Client: The target is a bacterial D-tyrosyl-tRNA(Tyr) deacylase, with this sequence: MVLLLQRVLESKIFVDGKIFSNTGKGLLIFVCFKNEDLKKDIDFERVVKKVLNFRVFEDENKKFNRSIEDVKGEIMLVSQFTLASRNFDGNRPSFDDSLRFEDAKILFEKLYIKFSEKIKTQKGSFGDYMEVHLVNDGPATFILEF

The starting design is an 83-residue minibinder: GRFRASRQDVDATAVLERDGDDQKIYLFYEVDGQEWLLEVILTADGRLFVRVINLSAPDPRPIRVEDLPDDYPGIDVVVIRDN

The two are predicted to dock like this:
């Protein structure tokens, strides 16, 4: 599993030209599932704990000493999986796209639920074409590979 | 990993693509009047490629994040593996 963490002042998800969800200050997180993630039992508690303890926010001395919880930040969780490519991938010699879609959707919802138990969390629309808009806090980008 | 604090509040967009079974994230942003592209690619076989491109450079070329020089201006990107 790969998480791209973008430090933001705000984020907005648009679907079909309409706001689907939005956040204030915190992290915009893009989620990529590996093929191996579909086959193993992911410790979502550990993933969430690592993200929440990650010190990527500045203190009064402009050092990265604050977590998202310390700054009372919010999470926007976005799956990289997009339904737009399904219309063109139906005959590709690869994994069964229907199976990967359903399995990835289940994993994404589990991750969303685990974040929501701990911190204010919004999500994108899984599988839809989304316009992702943000105001960078930095920019500061962190990529975690699990 | 080395961090630099950045203080630019800039509107940005992200583009999410699939190329076959490859998962791609493109993040476009501006630092100090220059346009940057962060390219993140996860291949079907689990390989991760993270590159930056200064689109305002005279000859824009992808640079792997691990190959960025210490004095490279205007971007804070860190890759962390939990193995």

What is the site like?

Consultant: Two target strands, around V132 to N136 and T141 to E145, pair backbone to backbone with the binder's first and fifth strands. Binder side chains cover target residues such as L4, F30, Q80 and I143, with salt bridges around the rim. Every structure and outcome here comes from a computer model, so each is plausible but untested by experiment.

Client: I'll name binder residues for the edits and target residues for what they touch. Each candidate is compared with the parent, the best design so far. What about L16→Y? The leucine, in the first strand, rests against F30 and Q80.

Consultant: It ranks lower. The tyrosine hydrogen-bonds to the target's Q80 backbone but leaves F30, and the binder shifts, losing the contacts of its F3. The ring is probably too bulky for the leucine's space.

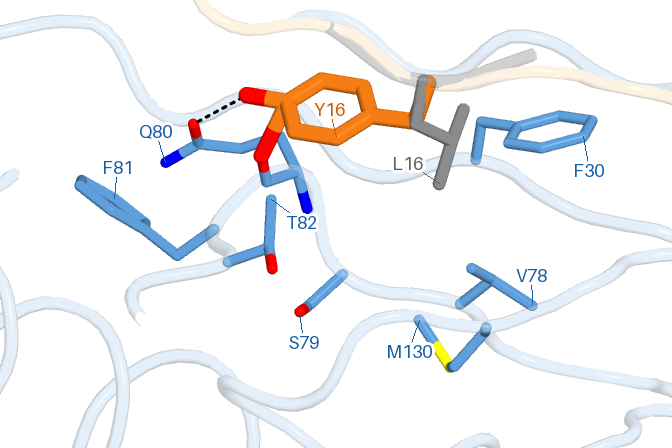
L16→Y near target F30, Q80 and T82, with the old side chain gray, the new one orange and target residues blue. Throughout, dashed lines are the polar contacts of just the one model drawn; the text counts only contacts that most of the models share.

Client: And S6→H + L38→Y + V78→H? S6 grazes G138 and P139, L38 lies against T141, and V78 pairs with the backbone of T141 and I143.

Consultant: This is a poorer predicted binder. Y38 keeps its contact and H78 adds one with target F142, but the binder's D9 leaves target L9. Those changes don't single out a cause.

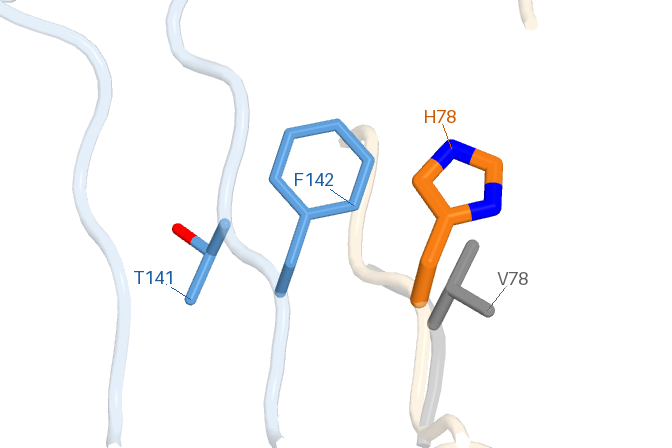
V78→H beside target T141 and F142.

Client: What about V78→E alone, at that same backbone pairing in the fifth strand?

Consultant: It ranks higher and becomes the parent. The hydrogen bonds to target T141 and I143 persist, with no clear new contact to explain the gain. Glutamate may simply suit a partly exposed strand edge.

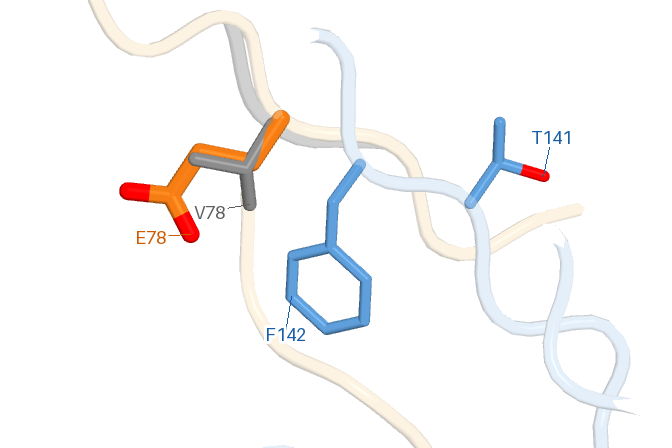
V78→E beside target T141 and F142.

Client: How does Y29→F + L38→M + V77→S fare? Y29 sits against P139, and the other two against T141.

Consultant: The combination is predicted to be very harmful. All three keep their partners, though binder F3 and A44 lose contacts. Serine favors strands less than valine does and may loosen the fifth strand, but its effect isn't isolated.

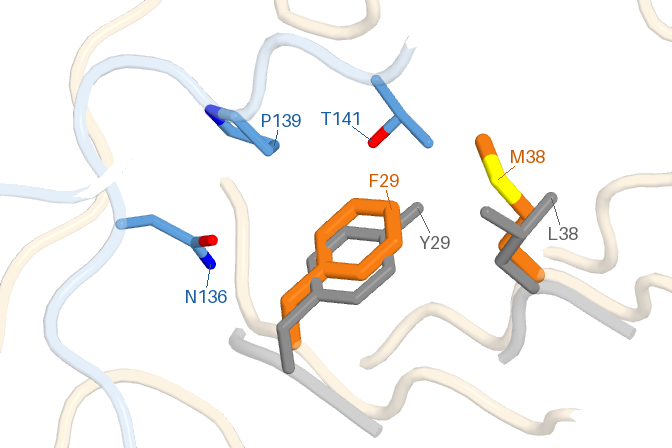
Y29→F + L38→M near target N136, P139 and T141.

Client: Take E17→R + I75→A + V77→I. The backbone of E17 bonds to Q80, I75 brushes P139, and V77 leans on T141.

Consultant: That gives a better predicted binder, and all three edits carry forward. R17 keeps the backbone bond, A75 has no lasting contact, and I77 only skims target T141. The gain may come from charge or strand stability, since the contacts don't account for it.

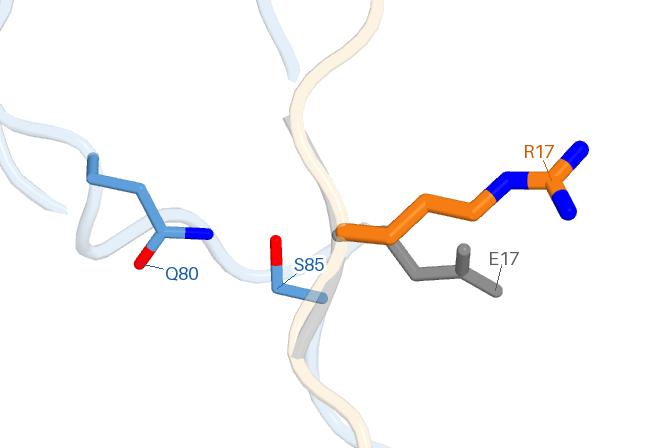
E17→R near target Q80 and S85.

Client: What of R4→K + R18→E + E78→G? R4 just reaches K62, and R18 touches F81 and bonds to S85. E78 holds its backbone pairing and, in this parent, lies against F142.

Consultant: It ranks far lower. K4 makes no lasting contact, and although E18 forms a salt bridge with target R86, G78 gives up F142 and the binder's loop at positions 7 to 9 loses contacts. Glycine's flexibility could unsettle the pairing strand.

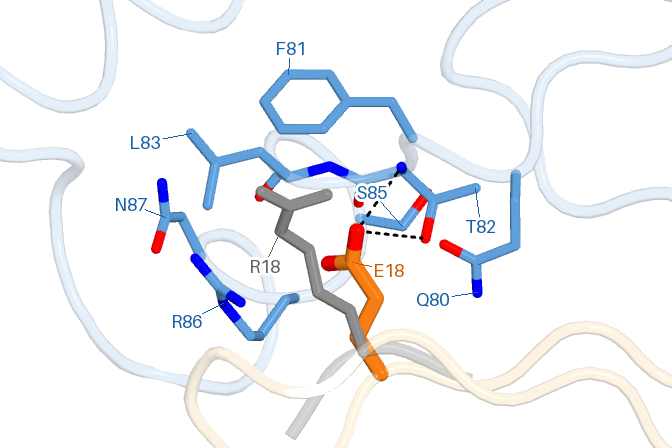
R18→E near target F81, T82, S85 and R86.

Client: Next is R4→Q + D9→S + L48→R. Besides R4's faint contact with K62, D9 touches L9, and L48, in the fourth strand, rests on E145.

Consultant: The parent stays, because this ranks lower. R48 makes a salt bridge with target E145, but Q4 and S9 make only glancing contacts, and binder Q8 and A44 lose backbone bonds. The new charge pair apparently cannot offset those losses.

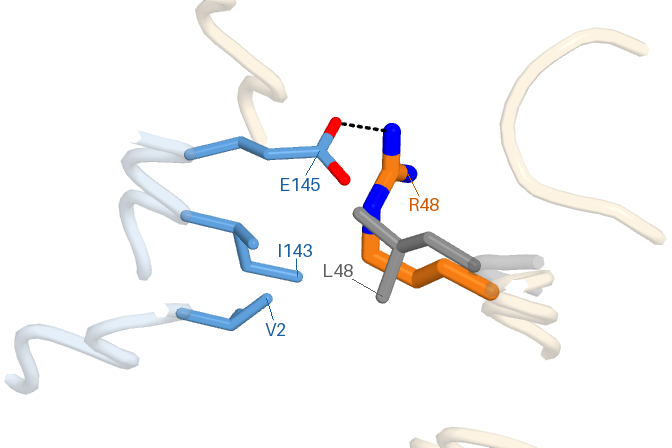
L48→R near target V2, I143 and E145.

Client: And K24→H + I77→V + I80→R? The backbone of K24 bonds to Q80, and I77 skims T141. I80 contacts F54 and L144 while pairing with I143 and E145.

Consultant: Together they are predicted to be harmless, with no gain, so the parent stands. V77 settles against target T141, and R80 keeps F54 but loses L144. Positions 24 and 80 retain their backbone bonds, which may explain the tolerance.

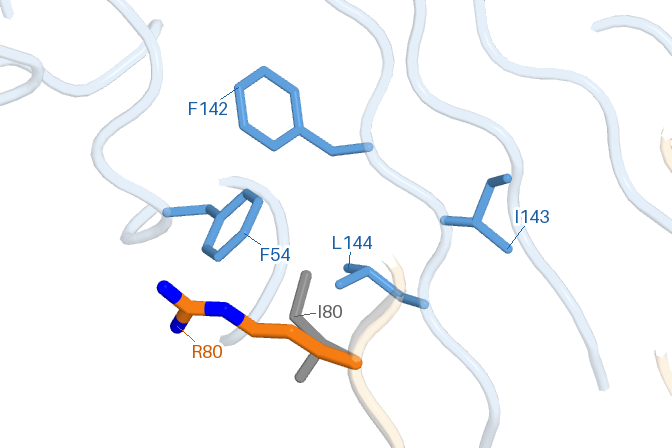
I80→R near target F54, I143 and L144.

Client: What happens with L27→Q? This second-strand leucine sits against Q6 and L134.

Consultant: The edit is predicted to be harmful. Glutamine hydrogen-bonds to target Q6 but loses L134, and binder A14 and Q23 also lose packing. A polar amide seems a poor trade for hydrophobic contact here.

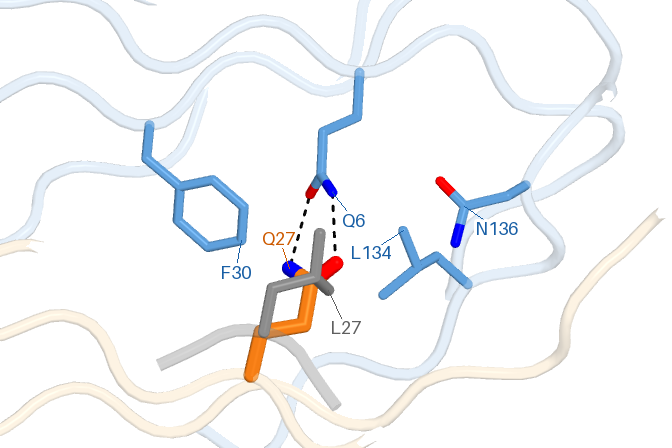
L27→Q near target Q6, F30 and L134.

Client: Consider D21→S + L27→M + L42→K. D21 forms a salt bridge with R100, close to the like-charged D97. L27 touches Q6 and L134, and L42 touches V2 and K34.

Consultant: It is a much poorer predicted binder, with no reliable placement on the target, so new contacts can't be read. Removing the salt bridge or putting a lysine beside target K34 could each contribute.

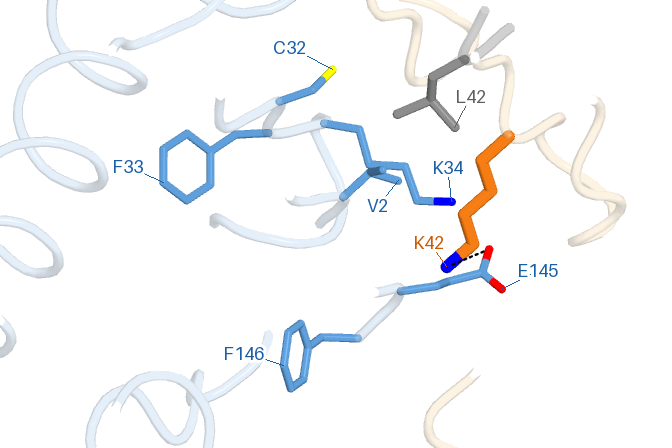
L42→K near target V2, C32 and K34.

Client: How about R18→T + L48→E + R81→M? R18 meets F81 and S85, L48 rests on E145, and R81 forms a salt bridge with E145.

Consultant: This ranks far lower, and the model cannot settle on a binding position. Plausibly, adding an acid near target E145 while removing its positive partner creates repulsion, though R18→T may matter too.

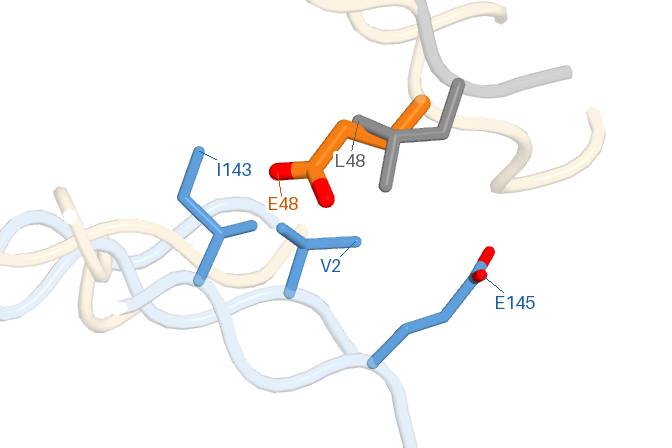
L48→E overlaid on the parent's pose, near target V2, I143 and E145.

Client: What about E78→K + I80→V + D82→R? E78 touches F142, and I80 touches F54 and L144. D82 has salt bridges to R46 and K50, contact with F146 and a backbone bond to E145.

Consultant: The candidate ranks about level and is not adopted. K78 keeps target F142, V80 keeps L144, and R82 keeps only F146. Backbone pairing survives at 78 and 80, and probably matters more than those rim salt bridges.

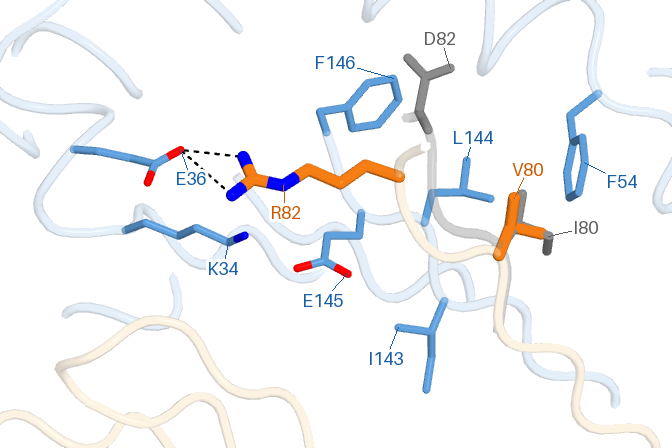
I80→V + D82→R near target F54, L144, E145 and F146.

Client: And D21→S + I25→G + I80→V? D21 pairs with R100, I25 covers L4, F30 and Q80, and I80 covers F54 and L144.

Consultant: These are predicted to be severely harmful, leaving no dependable pose. I80→V was tolerated in the previous candidate, so suspicion falls on the lost salt bridge and on glycine, which would leave a hydrophobic patch bare.

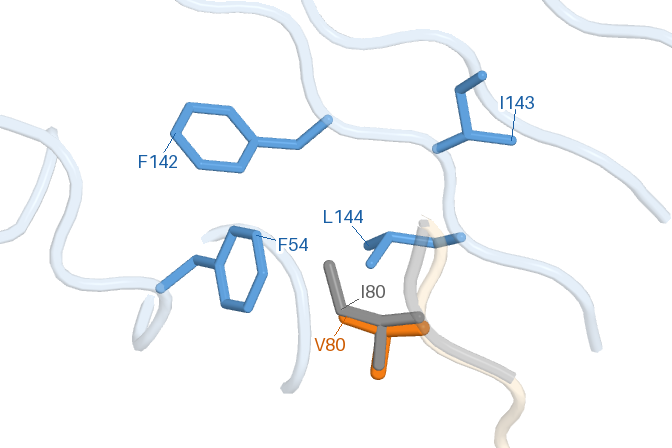
I80→V near target F54, I143 and L144.

Client: Then F3→M + K24→T + L48→G? F3, in the opening loop, touches F64 and F142. K24 bonds through its backbone to Q80, and L48 rests on E145.

Consultant: The result is a far poorer predicted binder whose position is uncertain. Losing an aromatic contact and putting glycine in a strand are both plausible causes, and they can't be separated.

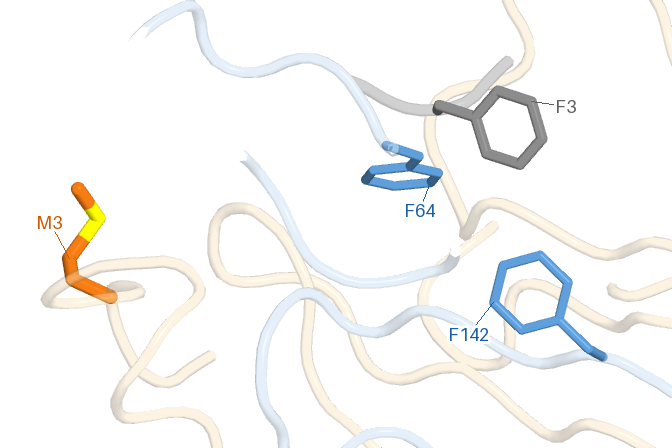
F3→M overlaid on the parent's pose, near target F64 and F142.

Client: What do you make of F3→Y + R18→K + Y29→L? The old residues touch F64 and F142, F81 and S85, and P139, respectively.

Consultant: It ranks much lower. L29 still meets target P139, but Y3 has no lasting partner, and K18 trades arginine's contacts for a place near the like-charged R100. Weaker anchoring at both spots may be responsible.

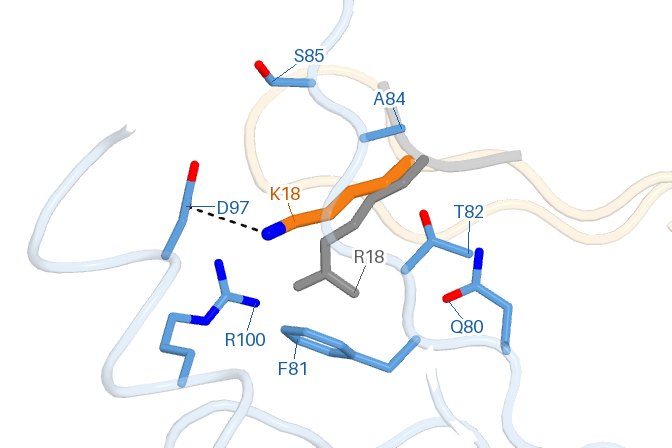
R18→K near target F81, S85, D97 and R100.

Client: How about A5→S + L48→F + R64→L? A5 and R64 have no lasting target contact in this parent, and L48 rests on E145.

Consultant: The set is predicted to be helpful and makes the new parent. F48 reaches target V2 and I143 as well as E145, and binder G46 gains a backbone bond to K34, although D82 loses its salt bridge to R46. S5 grazes G138, and L64 stays clear of the target. The ring's wider hydrophobic contact is the likeliest reason, but no candidate isolates it.

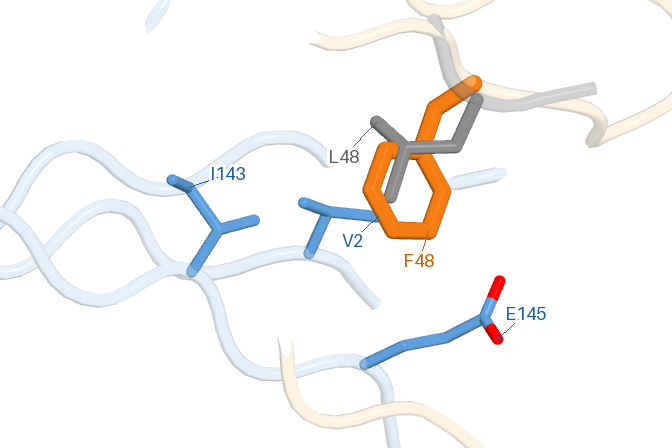
L48→F near target V2, I143 and E145.

Client: And R7→Y + K24→E + F48→P? Binder R7 has a salt bridge to E58, near the target's own R7. K24 bonds to Q80, and F48 spans V2, I143 and E145.

Consultant: That ranks far below the parent. Y7 swaps the salt bridge for contact with target D137, E24 keeps its backbone bond, and P48 loses I143. Proline lacks a backbone NH and may also distort the fourth strand.

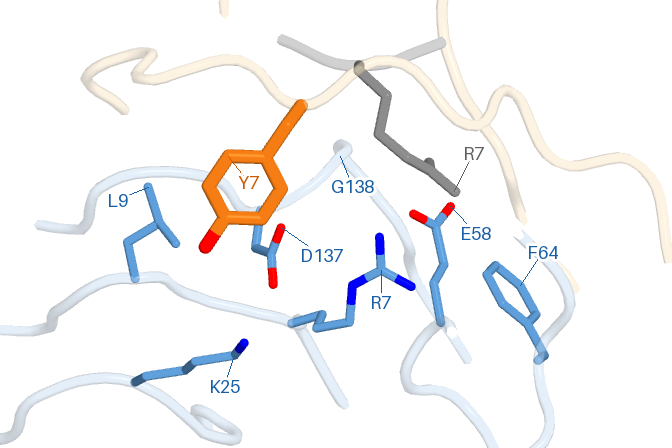
R7→Y near target R7, E58 and D137.

Client: Which design comes out best overall?

Consultant: The one carrying A5→S + E17→R + L48→F + R64→L + I75→A + V77→I + V78→E. It ranks far higher than the start, with a confidently predicted interface. Its sequence is: GRFRSSRQDVDATAVLRRDGDDQKIYLFYEVDGQEWLLEVILTADGRFFVRVINLSAPDPRPILVEDLPDDYPGADIEVIRDN

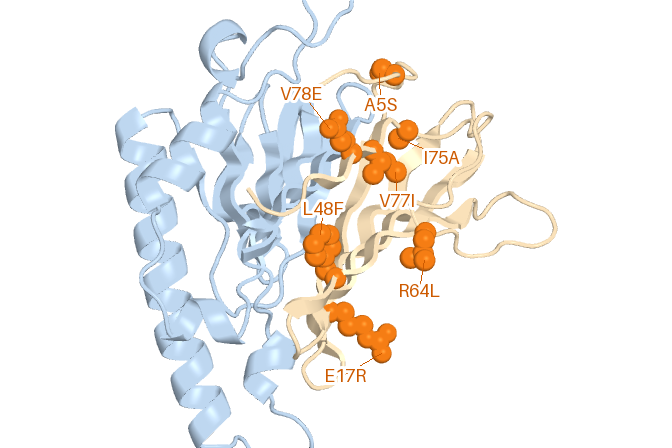
The final complex, with the target pale blue, the binder pale orange and side chains that differ from the start as orange spheres.

Client: So what does this target want from a binder?

Consultant: The predictions favor backbone pairing on two fronts: binder positions 8 to 14 along target V132 to G138, and 76 to 80 along P139 to E145. Side chains at 78 and 80 can vary, with glutamate favored at 78.

Between those edges, they favor fitted hydrophobic side chains: leucine at 16 and isoleucine at 25 over target F30, leucine at 27 by Q6 and L134, and probably phenylalanine at 48 over V2 and I143. At the rim, they lean toward keeping binder R7 opposite E58, R18 by S85 and D21 opposite R100, though that evidence comes from combined edits.

They disfavor tyrosine at 16, glutamine at 27 and, less certainly, charge at 48 or glycine and proline in the interface strands. A new hydrogen bond or salt bridge is not predicted to be enough when packing or strand pairing is lost.